Student: The target is an HPt domain-containing protein from Paracoccaceae, and the binder is a 64-residue minibinder.
Target sequence: MKRKGNEALRPVVQLRTIEPVKVQEETIAALYAQLGPKAAERLLLNAVEELANTLVAMEAAVAGNDLPGLNAAIGSLVPLARKVGLGALEGVAHDLRTCMKRGDDIAAQAVLARILRLGDRSLSKISNIEDMRG
Starting binder sequence: MLRHSRPYRFLESFLADRAIRELEENAGDPEARREIIERGARKLGLTPEEFRRAVREELRRLAR

Here is the predicted structure of the unmutated complex.
Amino acid sequence: MKRKGNEALRPVVQLRTIEPVKVQEETIAALYAQLGPKAAERLLLNAVEELANTLVAMEAAVAGNDLPGLNAAIGSLVPLARKVGLGALEGVAHDLRTCMKRGDDIAAQAVLARILRLGDRSLSKISNIEDMRG
Amino acid sequence: MLRHSRPYRFLESFLADRAIRELEENAGDPEARREIIERGARKLGLTPEEFRRAVREELRRLAR
């Protein structure tokens, strides 16, 4: 199996060894074009708040062994990631749901760790797009 | 609640920054300013006094 255009999925060296997060710029540009700058900014600020809240809820559910709470957090995360163009985060959230349905606890733990890392970087990325003011 | 987690700390700073802007927009309206603080505190599971501290710390950070 060949992957043309396979970018830095496995970089040789990175100072932080952190997987890059991409926000789909066309999704963001479409929001600005449809809504205008003020409404688009407000939507992005609300999405950042909701994403941070969802990640906090996910961490709390894991710490408390709260499977219903974790499922609810995943259910919130998927449409939110889709709305703001976070395709990688959306995909990993689907993967976690699949692992949980299969009862594959080891895979679920690995995927959850990925979600939390991607979520943290996604918050920083989207916040930087919005935070051109300061 | 995981108040020292990275997502929580991000949320705290983010909400404090939004509160600063809302407080500026409502200068001279004590009731609105009180509600801005109470709302931010509720979202973080903090007392109003604790959230006021977060706002002051964010203001100091922005002033640098």
């Amino acid at each position: 199996m060949k992957r043309k255009g396979n970018e830095a999925l496995r970089p040789v060296v990175q100072l932080r060894t952190i997987e890059p997060v991409k926000v789909q710029e066309e999704t963001i540009a479409a929001l600005y074009a449809q809504l205008g700058p003020k409404a688009a900014e407000r939507l992005l600020l609300n999405a950042v708040e909701e994403l941070a809240n969802t990640l906090v809820a996910m961490e709390a559910a894991v710490a408390g062994n709260d499977l219903p709470g974790l499922n609810a957090a995943i259910g919130s995360l998927v449409p939110l990631a889709r709305k703001v163009g976070l395709g990688a985060l959306e995909g990993v959230a689907h993967d976690l749901r699949t692992c949980m349905k299969r009862g594959d606890d080891i895979a679920a733990q690995a995927v959850l760790a990925r979600i939390l890392r991607l979520g943290d970087r996604s918050l920083s990325k989207i916040s930087n797009i919005e935070d051109m003011r300061g | 609640m995981l108040r020292h987690s990275r997502p929580y700390r991000f949320l705290e700073s983010f909400l404090a920054d939004r509160a600063i802007r809302e407080l500026e927009e409502n200068a001279g309206d004590p009731e609105a300013r009180r509600e801005i603080i109470e709302r931010g505190a509720r979202k973080l599971g903090l007392t109003p006094e604790e959230f006021r501290r977060a706002v002051r710390e964010e203001l100091r950070r922005l002033a640098r």
Whether the two bind better or worse after each change is predicted from computer models of the complex, not measured. The first mutant has two substitutions, both in the binder's first helix: leucine in place of Phe14 and aspartate in place of Arg21. How does it compare with the starting design?

Tutor: The modelled interaction gets weaker, so the starting design remains the running best. In that design, the binder's Phe14 lies against Leu45, Val48 and Glu49 of the target, while the binder's Arg21 sits near the target's Arg133, a residue of the same charge. In the mutant, neither new side chain is placed with any certainty. Leucine is greasy but smaller than phenylalanine and has no ring, so a poorer fit at position 14 is a plausible reason. Swapping Arg21 for an acid should ease the repulsion from Arg133, yet no gain shows up overall. Because the two substitutions came together, their effects can't be separated.

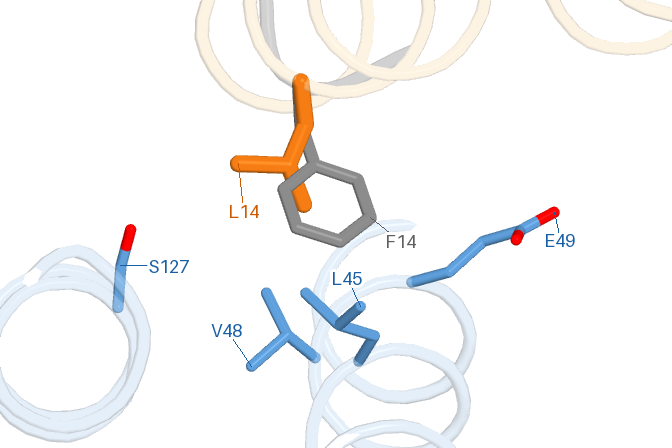
Leucine in place of Phe14, laid onto the earlier design's pose, with the old side chain in gray, the new one in orange and the target's Leu45, Val48, Glu49 and Ser127 in blue. Only one of the repeated predictions is pictured each time, with dashes for its possible hydrogen bonds; the description keeps to bonds found in a majority of the models.

Student: The next mutant returns to the starting design and changes position 14 alone: arginine in place of Phe14. That swaps a flat, greasy ring for a long, charged chain. What happens?

Tutor: Weaker again, according to the model, and the starting design stays in front. Phe14's neighbours on the target are two greasy residues, Leu45 and Val48, and one acid, Glu49. An arginine could in principle pair with the acid, but the model finds no dependable position for it. The likely cost is putting a charge where Leu45 and Val48 had a ring to rest on. This time only one residue changed, so the loss belongs to position 14.

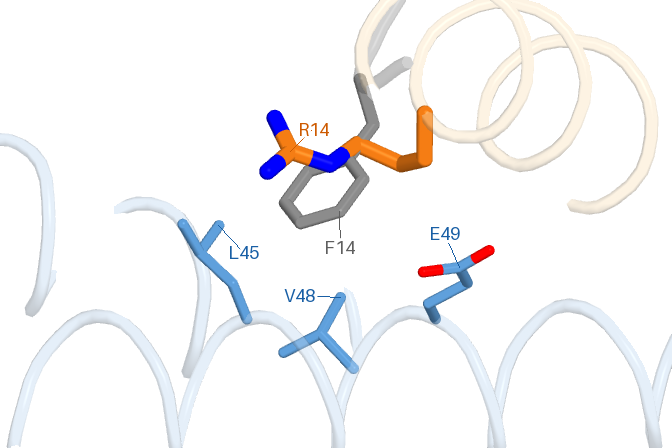
Arginine in place of Phe14, near the target's Leu45, Val48 and Glu49.

Student: Now a double mutant of the starting design: glycine in place of Arg6, near the beginning of the first helix, and proline in place of Phe14. Does it do better?

Tutor: No, the modelled interaction gets weaker, and the running best is unchanged. Before the change, the binder's Arg6 forms a salt bridge with the target's Asp120, and Phe14 makes the contacts described above. Glycine has no side chain to carry a charge, and proline is known to disturb helices when it falls inside one. Either could account for the loss, and neither new residue is modelled in a reliable position. The pair doesn't tell us which matters more.

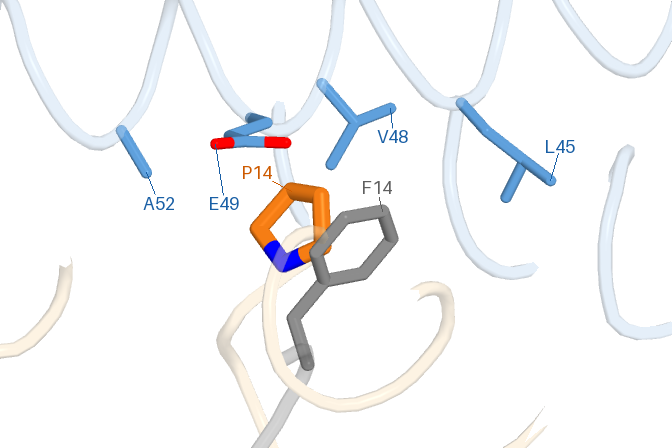
Proline in place of Phe14, laid onto the earlier design's pose, with the target's Leu45, Val48, Glu49 and Ala52.

Student: Next is isoleucine in place of Pro7, a single substitution early in the first helix of the starting design. Both residues are greasy, but isoleucine is bulkier and more flexible. Which does the model prefer?

Tutor: Isoleucine: the modelled interaction gets stronger, and this mutant becomes the running best. Position 7 touches the same three target residues before and after, namely Leu55, Val56 and Glu59. What changes is nearby, where the binder's Phe10 now also reaches Ala52 and its Arg18 also reaches Leu45. A larger greasy side chain probably suits the Leu55 and Val56 surface better than proline's compact ring.

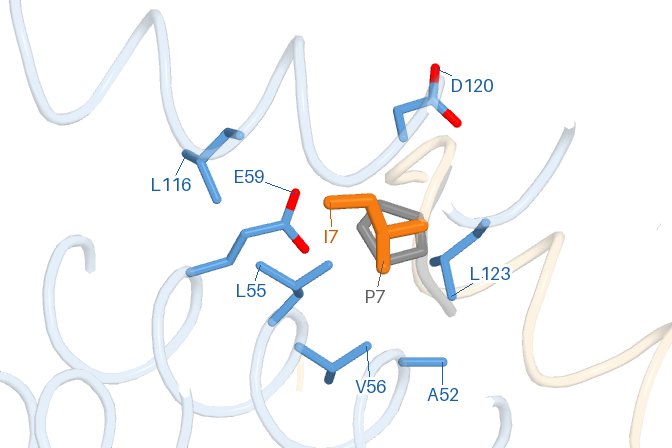
Isoleucine in place of Pro7, with the target's Ala52, Leu55, Val56, Glu59, Leu116, Asp120 and Leu123.

Student: With Ile7 carried forward, the next mutant has lysine in place of Glu12, also in the first helix. This reverses a charge. Does it matter?

Tutor: It does, and the modelled interaction gets stronger, so Lys12 is carried forward too. The contacts say little about why. Neither Glu12 nor Lys12 has a steady contact with the target. The one gain listed is at the neighbouring residue, where the binder's Leu11 now also touches the target's Asn53. The switch from negative to positive may help at longer range, but nothing in the contacts confirms that.

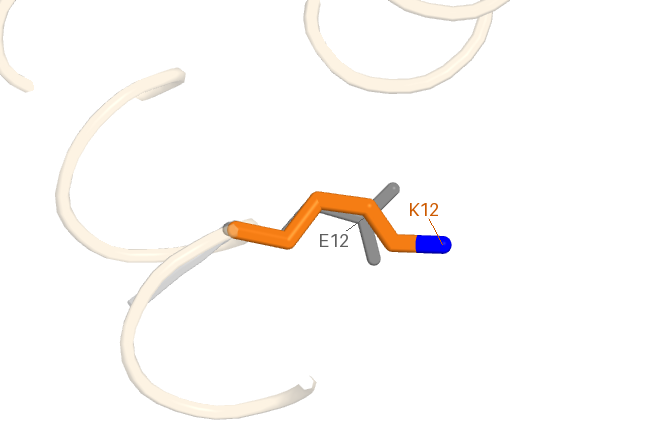
Lysine in place of Glu12, where no target residue is close enough to be drawn.

Student: Starting from the design with Ile7 and Lys12, the next substitution is leucine in place of Arg6. It trades a charge for a greasy side chain. Is that an improvement?

Tutor: Far from it: the modelled interaction gets much weaker, and the running best keeps Arg6. In that design, Arg6 lies against the target's Asp120. Leucine has no charge to offer an acid, which is the simplest explanation for the drop, and the model can't settle on where it goes. Since this is a single change, it shows directly that Arg6 matters to the prediction.

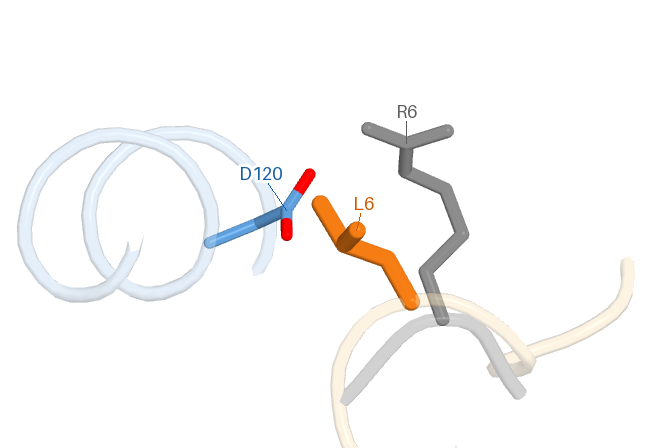
Leucine in place of Arg6, laid onto the earlier design's pose, with the target's Asp120.

Student: Position 7 comes up again, with threonine in place of Ile7 in the running best. Threonine is branched like isoleucine, but smaller and partly polar. Does it hold up?

Tutor: Not fully. The modelled interaction gets weaker, and Ile7 stays. In the running best, Ile7 touches Leu55, Val56, Glu59 and Asp120 of the target. Threonine keeps Leu55 and Val56 but loses the other two. Its smaller size, and the hydroxyl it brings to a greasy patch, are the probable causes.

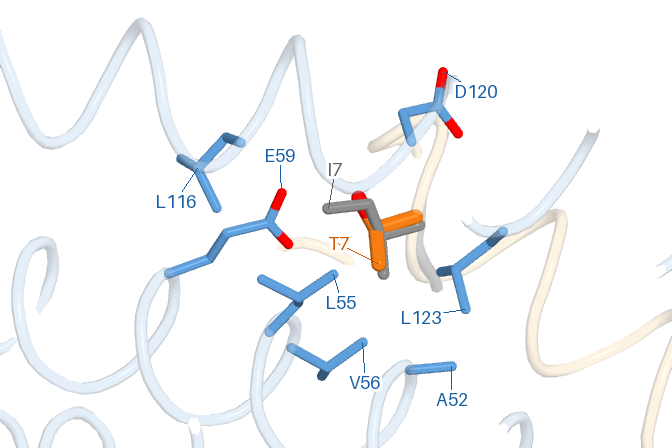
Threonine in place of Ile7, with the target's Ala52, Leu55, Val56, Glu59, Leu116, Asp120 and Leu123.

Student: The next mutant puts leucine in place of Phe10, in the middle of the first helix. It stays greasy but loses the ring. How does it fare?

Tutor: The predicted loss is large: the interaction gets much weaker, and the running best doesn't move. Phe10 rests against Val48, Ala52, Leu123 and Ser127 of the target, so it touches residues from well-separated parts of the chain. Leucine is smaller and isn't modelled in any position worth trusting. The missing aromatic bulk is the likeliest reason.

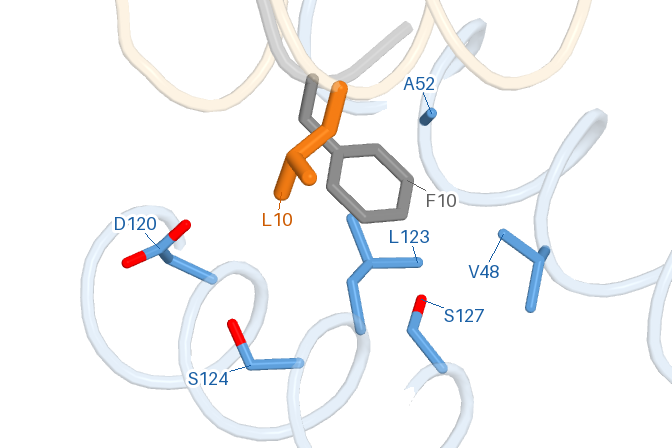
Leucine in place of Phe10, with the target's Val48, Ala52, Asp120, Leu123, Ser124 and Ser127.

Student: Now two substitutions together in the running best: phenylalanine in place of Ser5, in the loop before the first helix, and isoleucine in place of Leu11, within that helix. What does the pair do?

Tutor: Together they make the modelled interaction much weaker, so neither is kept. Ser5 has a hydrogen bond to the target's Glu59, and Leu11 touches Ala52 and Asn53. Phenylalanine's side chain can't form that kind of hydrogen bond, which may be part of the problem. Isoleucine is a subtler change of shape. Both new residues are left without a clear placement, and the double mutant can't divide the blame.

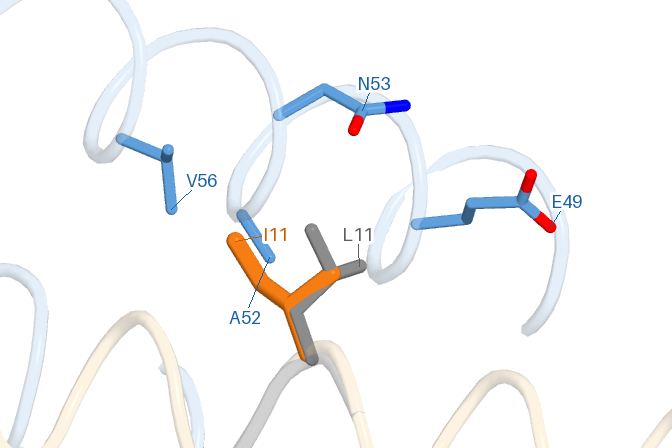
Isoleucine in place of Leu11, laid onto the earlier design's pose, with the target's Glu49, Ala52, Asn53 and Val56.

Student: Back to position 14, this time with valine in place of Phe14 as the only change to the running best. Is a small greasy residue enough there?

Tutor: It isn't, by this prediction: the interaction gets much weaker, and Phe14 is retained. Phe14 still covers Leu45, Val48 and Glu49 in the running best. Valine is greasy too, so polarity isn't the issue. It is much smaller, though, and probably leaves that surface poorly covered. The model gives it no definite position.

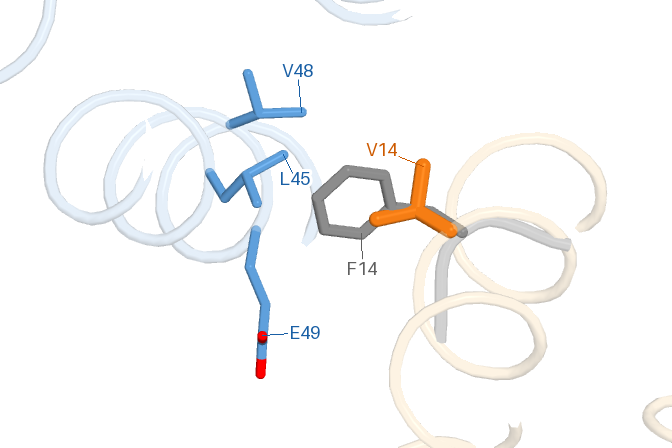
Valine in place of Phe14, laid onto the earlier design's pose, with the target's Leu45, Val48 and Glu49.

Student: The next substitution is in the second helix: arginine in place of Lys43. The positive charge is preserved. Does the model notice a difference?

Tutor: Yes, the modelled interaction gets weaker, and Lys43 stays. The contacts don't explain it, because lysine and arginine both form a salt bridge with the target's Glu49. Arginine's bulkier end group may fit less comfortably, but that is only a guess.

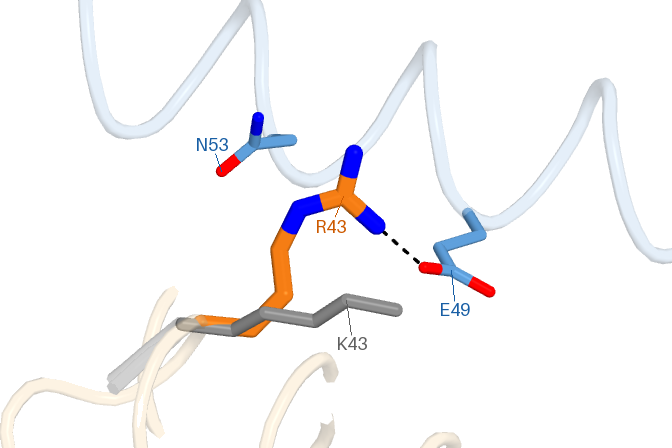
Arginine in place of Lys43, with the target's Glu49 and Asn53.

Student: The following mutant again changes two residues of the running best: tyrosine in place of Leu11 in the first helix, and alanine in place of Leu44 in the second. What is the result?

Tutor: Stronger, says the model, and both substitutions are carried forward. Leu11 touched Ala52 and Asn53 of the target. Tyr11 keeps those contacts, adds Val56 and gains a hydrogen bond to Asn53. Position 44 has no steady contact with the target either way, and the binder's Arg18 now also touches Asn46. Tyrosine offers both a ring and a polar hydroxyl, which suits a surface that mixes greasy residues with an asparagine. The visible gains favor Tyr11, but Ala44 wasn't tested separately, so its share is unknown.

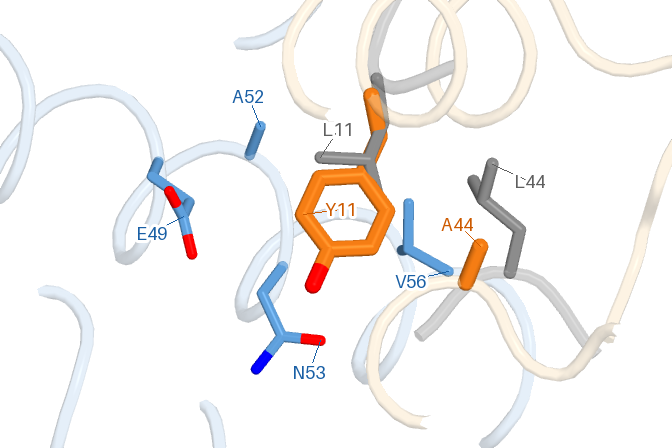
Tyrosine in place of Leu11 and alanine in place of Leu44, with the target's Glu49, Ala52, Asn53 and Val56.

Student: Leucine in place of Phe10 is tried once more, now in the running best that has Tyr11 and Ala44. Does the new setting change the answer?

Tutor: The answer is the same: the modelled interaction gets much weaker, and Phe10 remains. Here Phe10 touches Val48, Ala52 and Leu123, and leucine again has no clear placement. Tyr11 next door evidently doesn't make up for the lost ring.

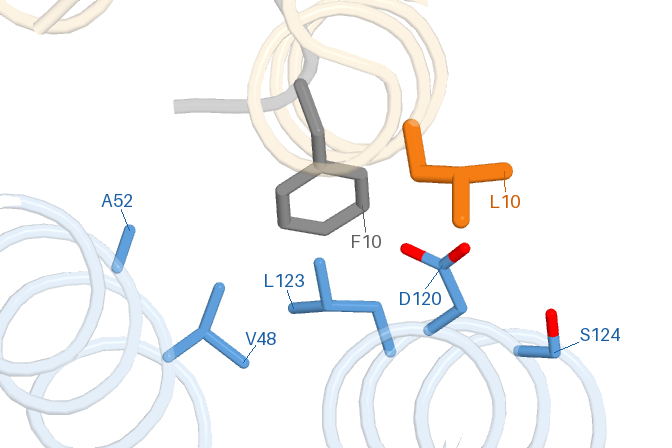
Leucine in place of Phe10 in the design with Tyr11 and Ala44, with the target's Val48, Ala52, Asp120, Leu123 and Ser124.

Student: Next, valine in place of Ile7 in the running best. The two differ by a single carbon. Can that matter?

Tutor: Apparently so, since the modelled interaction gets weaker and Ile7 is kept. Ile7 touches Leu55, Val56 and Asp120, while valine holds on to Leu55 alone. Valine is just as greasy, so its shorter reach is the natural explanation.

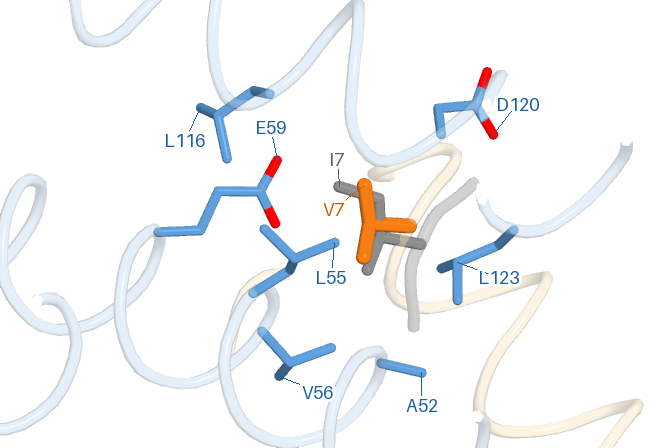
Valine in place of Ile7, with the target's Ala52, Leu55, Val56, Glu59, Leu116, Asp120 and Leu123.

Student: Then methionine in place of Phe10, a long, flexible and greasy side chain. Could it stand in for the ring?

Tutor: The model says no: the interaction gets much weaker, and the running best is unchanged. Phe10's contacts with Val48, Ala52 and Leu123 aren't reliably replaced. Methionine has length but no ring, which again suggests that a rigid aromatic suits this spot.

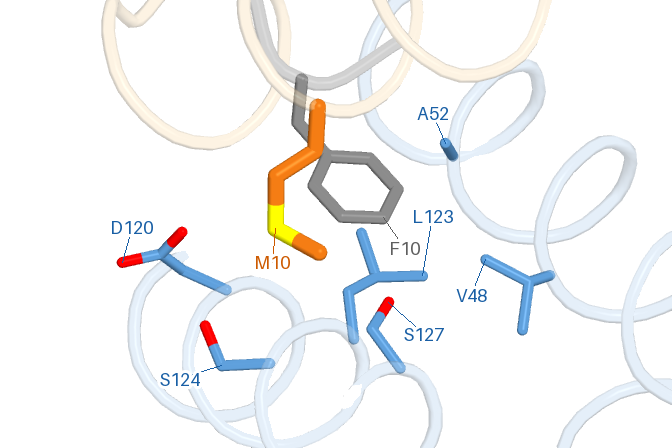
Methionine in place of Phe10, with the target's Val48, Ala52, Asp120, Leu123, Ser124 and Ser127.

Student: Another double mutant of the running best: tryptophan in place of Phe10 and alanine in place of Leu15, both in the first helix. Tryptophan is aromatic and larger. What now?

Tutor: The modelled interaction gets much weaker, and both original residues stay. Phe10 has the contacts just described, and Leu15 lies against the target's Glu49. Tryptophan may be too big for the space, and alanine is too short to replace much of leucine's contact. Neither is confidently placed, and the pair can't show which did the harm.

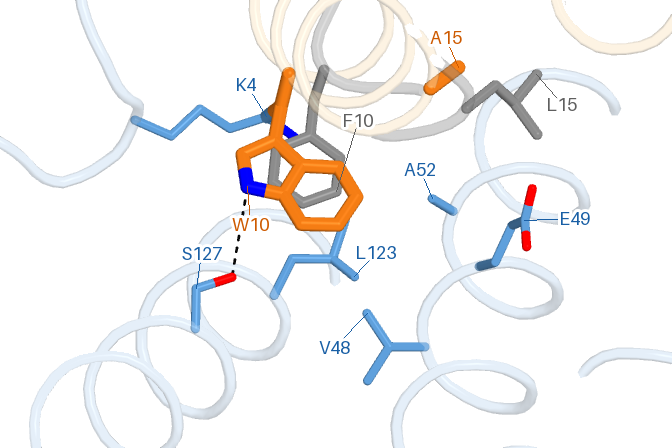
Tryptophan in place of Phe10 and alanine in place of Leu15, with the target's Lys4, Val48, Glu49, Ala52, Leu123 and Ser127.

Student: And alanine in place of Tyr8, a single change in the first helix of the running best?

Tutor: That also makes the modelled interaction much weaker, so Tyr8 stays. Tyr8 rests on the target's Val56. Alanine removes nearly the whole side chain, and the loss of that cover is the likely cause.

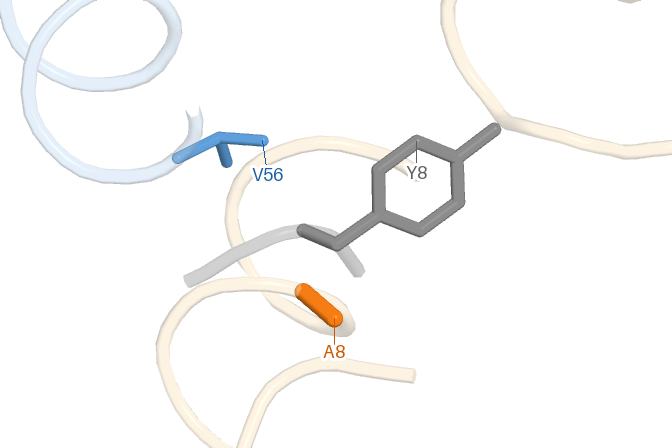
Alanine in place of Tyr8, with the target's Val56.

Student: That was the last mutant. Which design comes out on top?

Tutor: The one with isoleucine in place of Pro7, tyrosine in place of Leu11, lysine in place of Glu12 and alanine in place of Leu44. Its modelled interaction is much stronger than the starting design's.
Final binder sequence: MLRHSRIYRFYKSFLADRAIRELEENAGDPEARREIIERGARKAGLTPEEFRRAVREELRRLAR

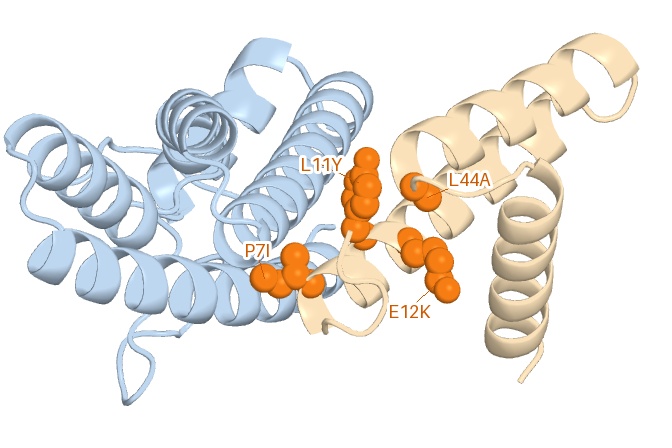
The whole final complex, with the target in pale blue, the binder in pale orange and the side chains that differ from the start as orange spheres.

Student: So what does this target want from a binder?

Tutor: The predictions favor a first helix that lays a greasy, largely aromatic face on the target, with charged residues around it. Phe10 and Phe14 are central. At position 10, leucine and methionine each cost a lot on their own, and tryptophan did no better alongside a second change. At position 14, arginine and valine each lost alone, while leucine and proline lost in pairs. Both sites seem to want phenylalanine itself. Tyr8 should keep its bulk over Val56.

Position 7 favors a greasy side chain with enough reach for Leu55 and Val56. Isoleucine beat proline, and both threonine and valine fell short of isoleucine. At position 11, tyrosine looks suited to Ala52, Asn53 and Val56, with the reservation that it arrived together with Ala44.

The target's acids call for positive partners. Arg6 faces Asp120, and losing its charge to leucine was costly. Lys43 pairs with Glu49, as does Arg18, which was never varied. Lysine is preferred to arginine at 43, for reasons the contacts don't reveal. Lys12 also helps without touching the target. Ser5, with its hydrogen bond to Glu59, is probably best left alone, though it was only tested as part of a pair.

What to avoid, then, is shrinking the greasy residues that face the target, putting a charge at position 14, or removing the positive charge opposite Asp120.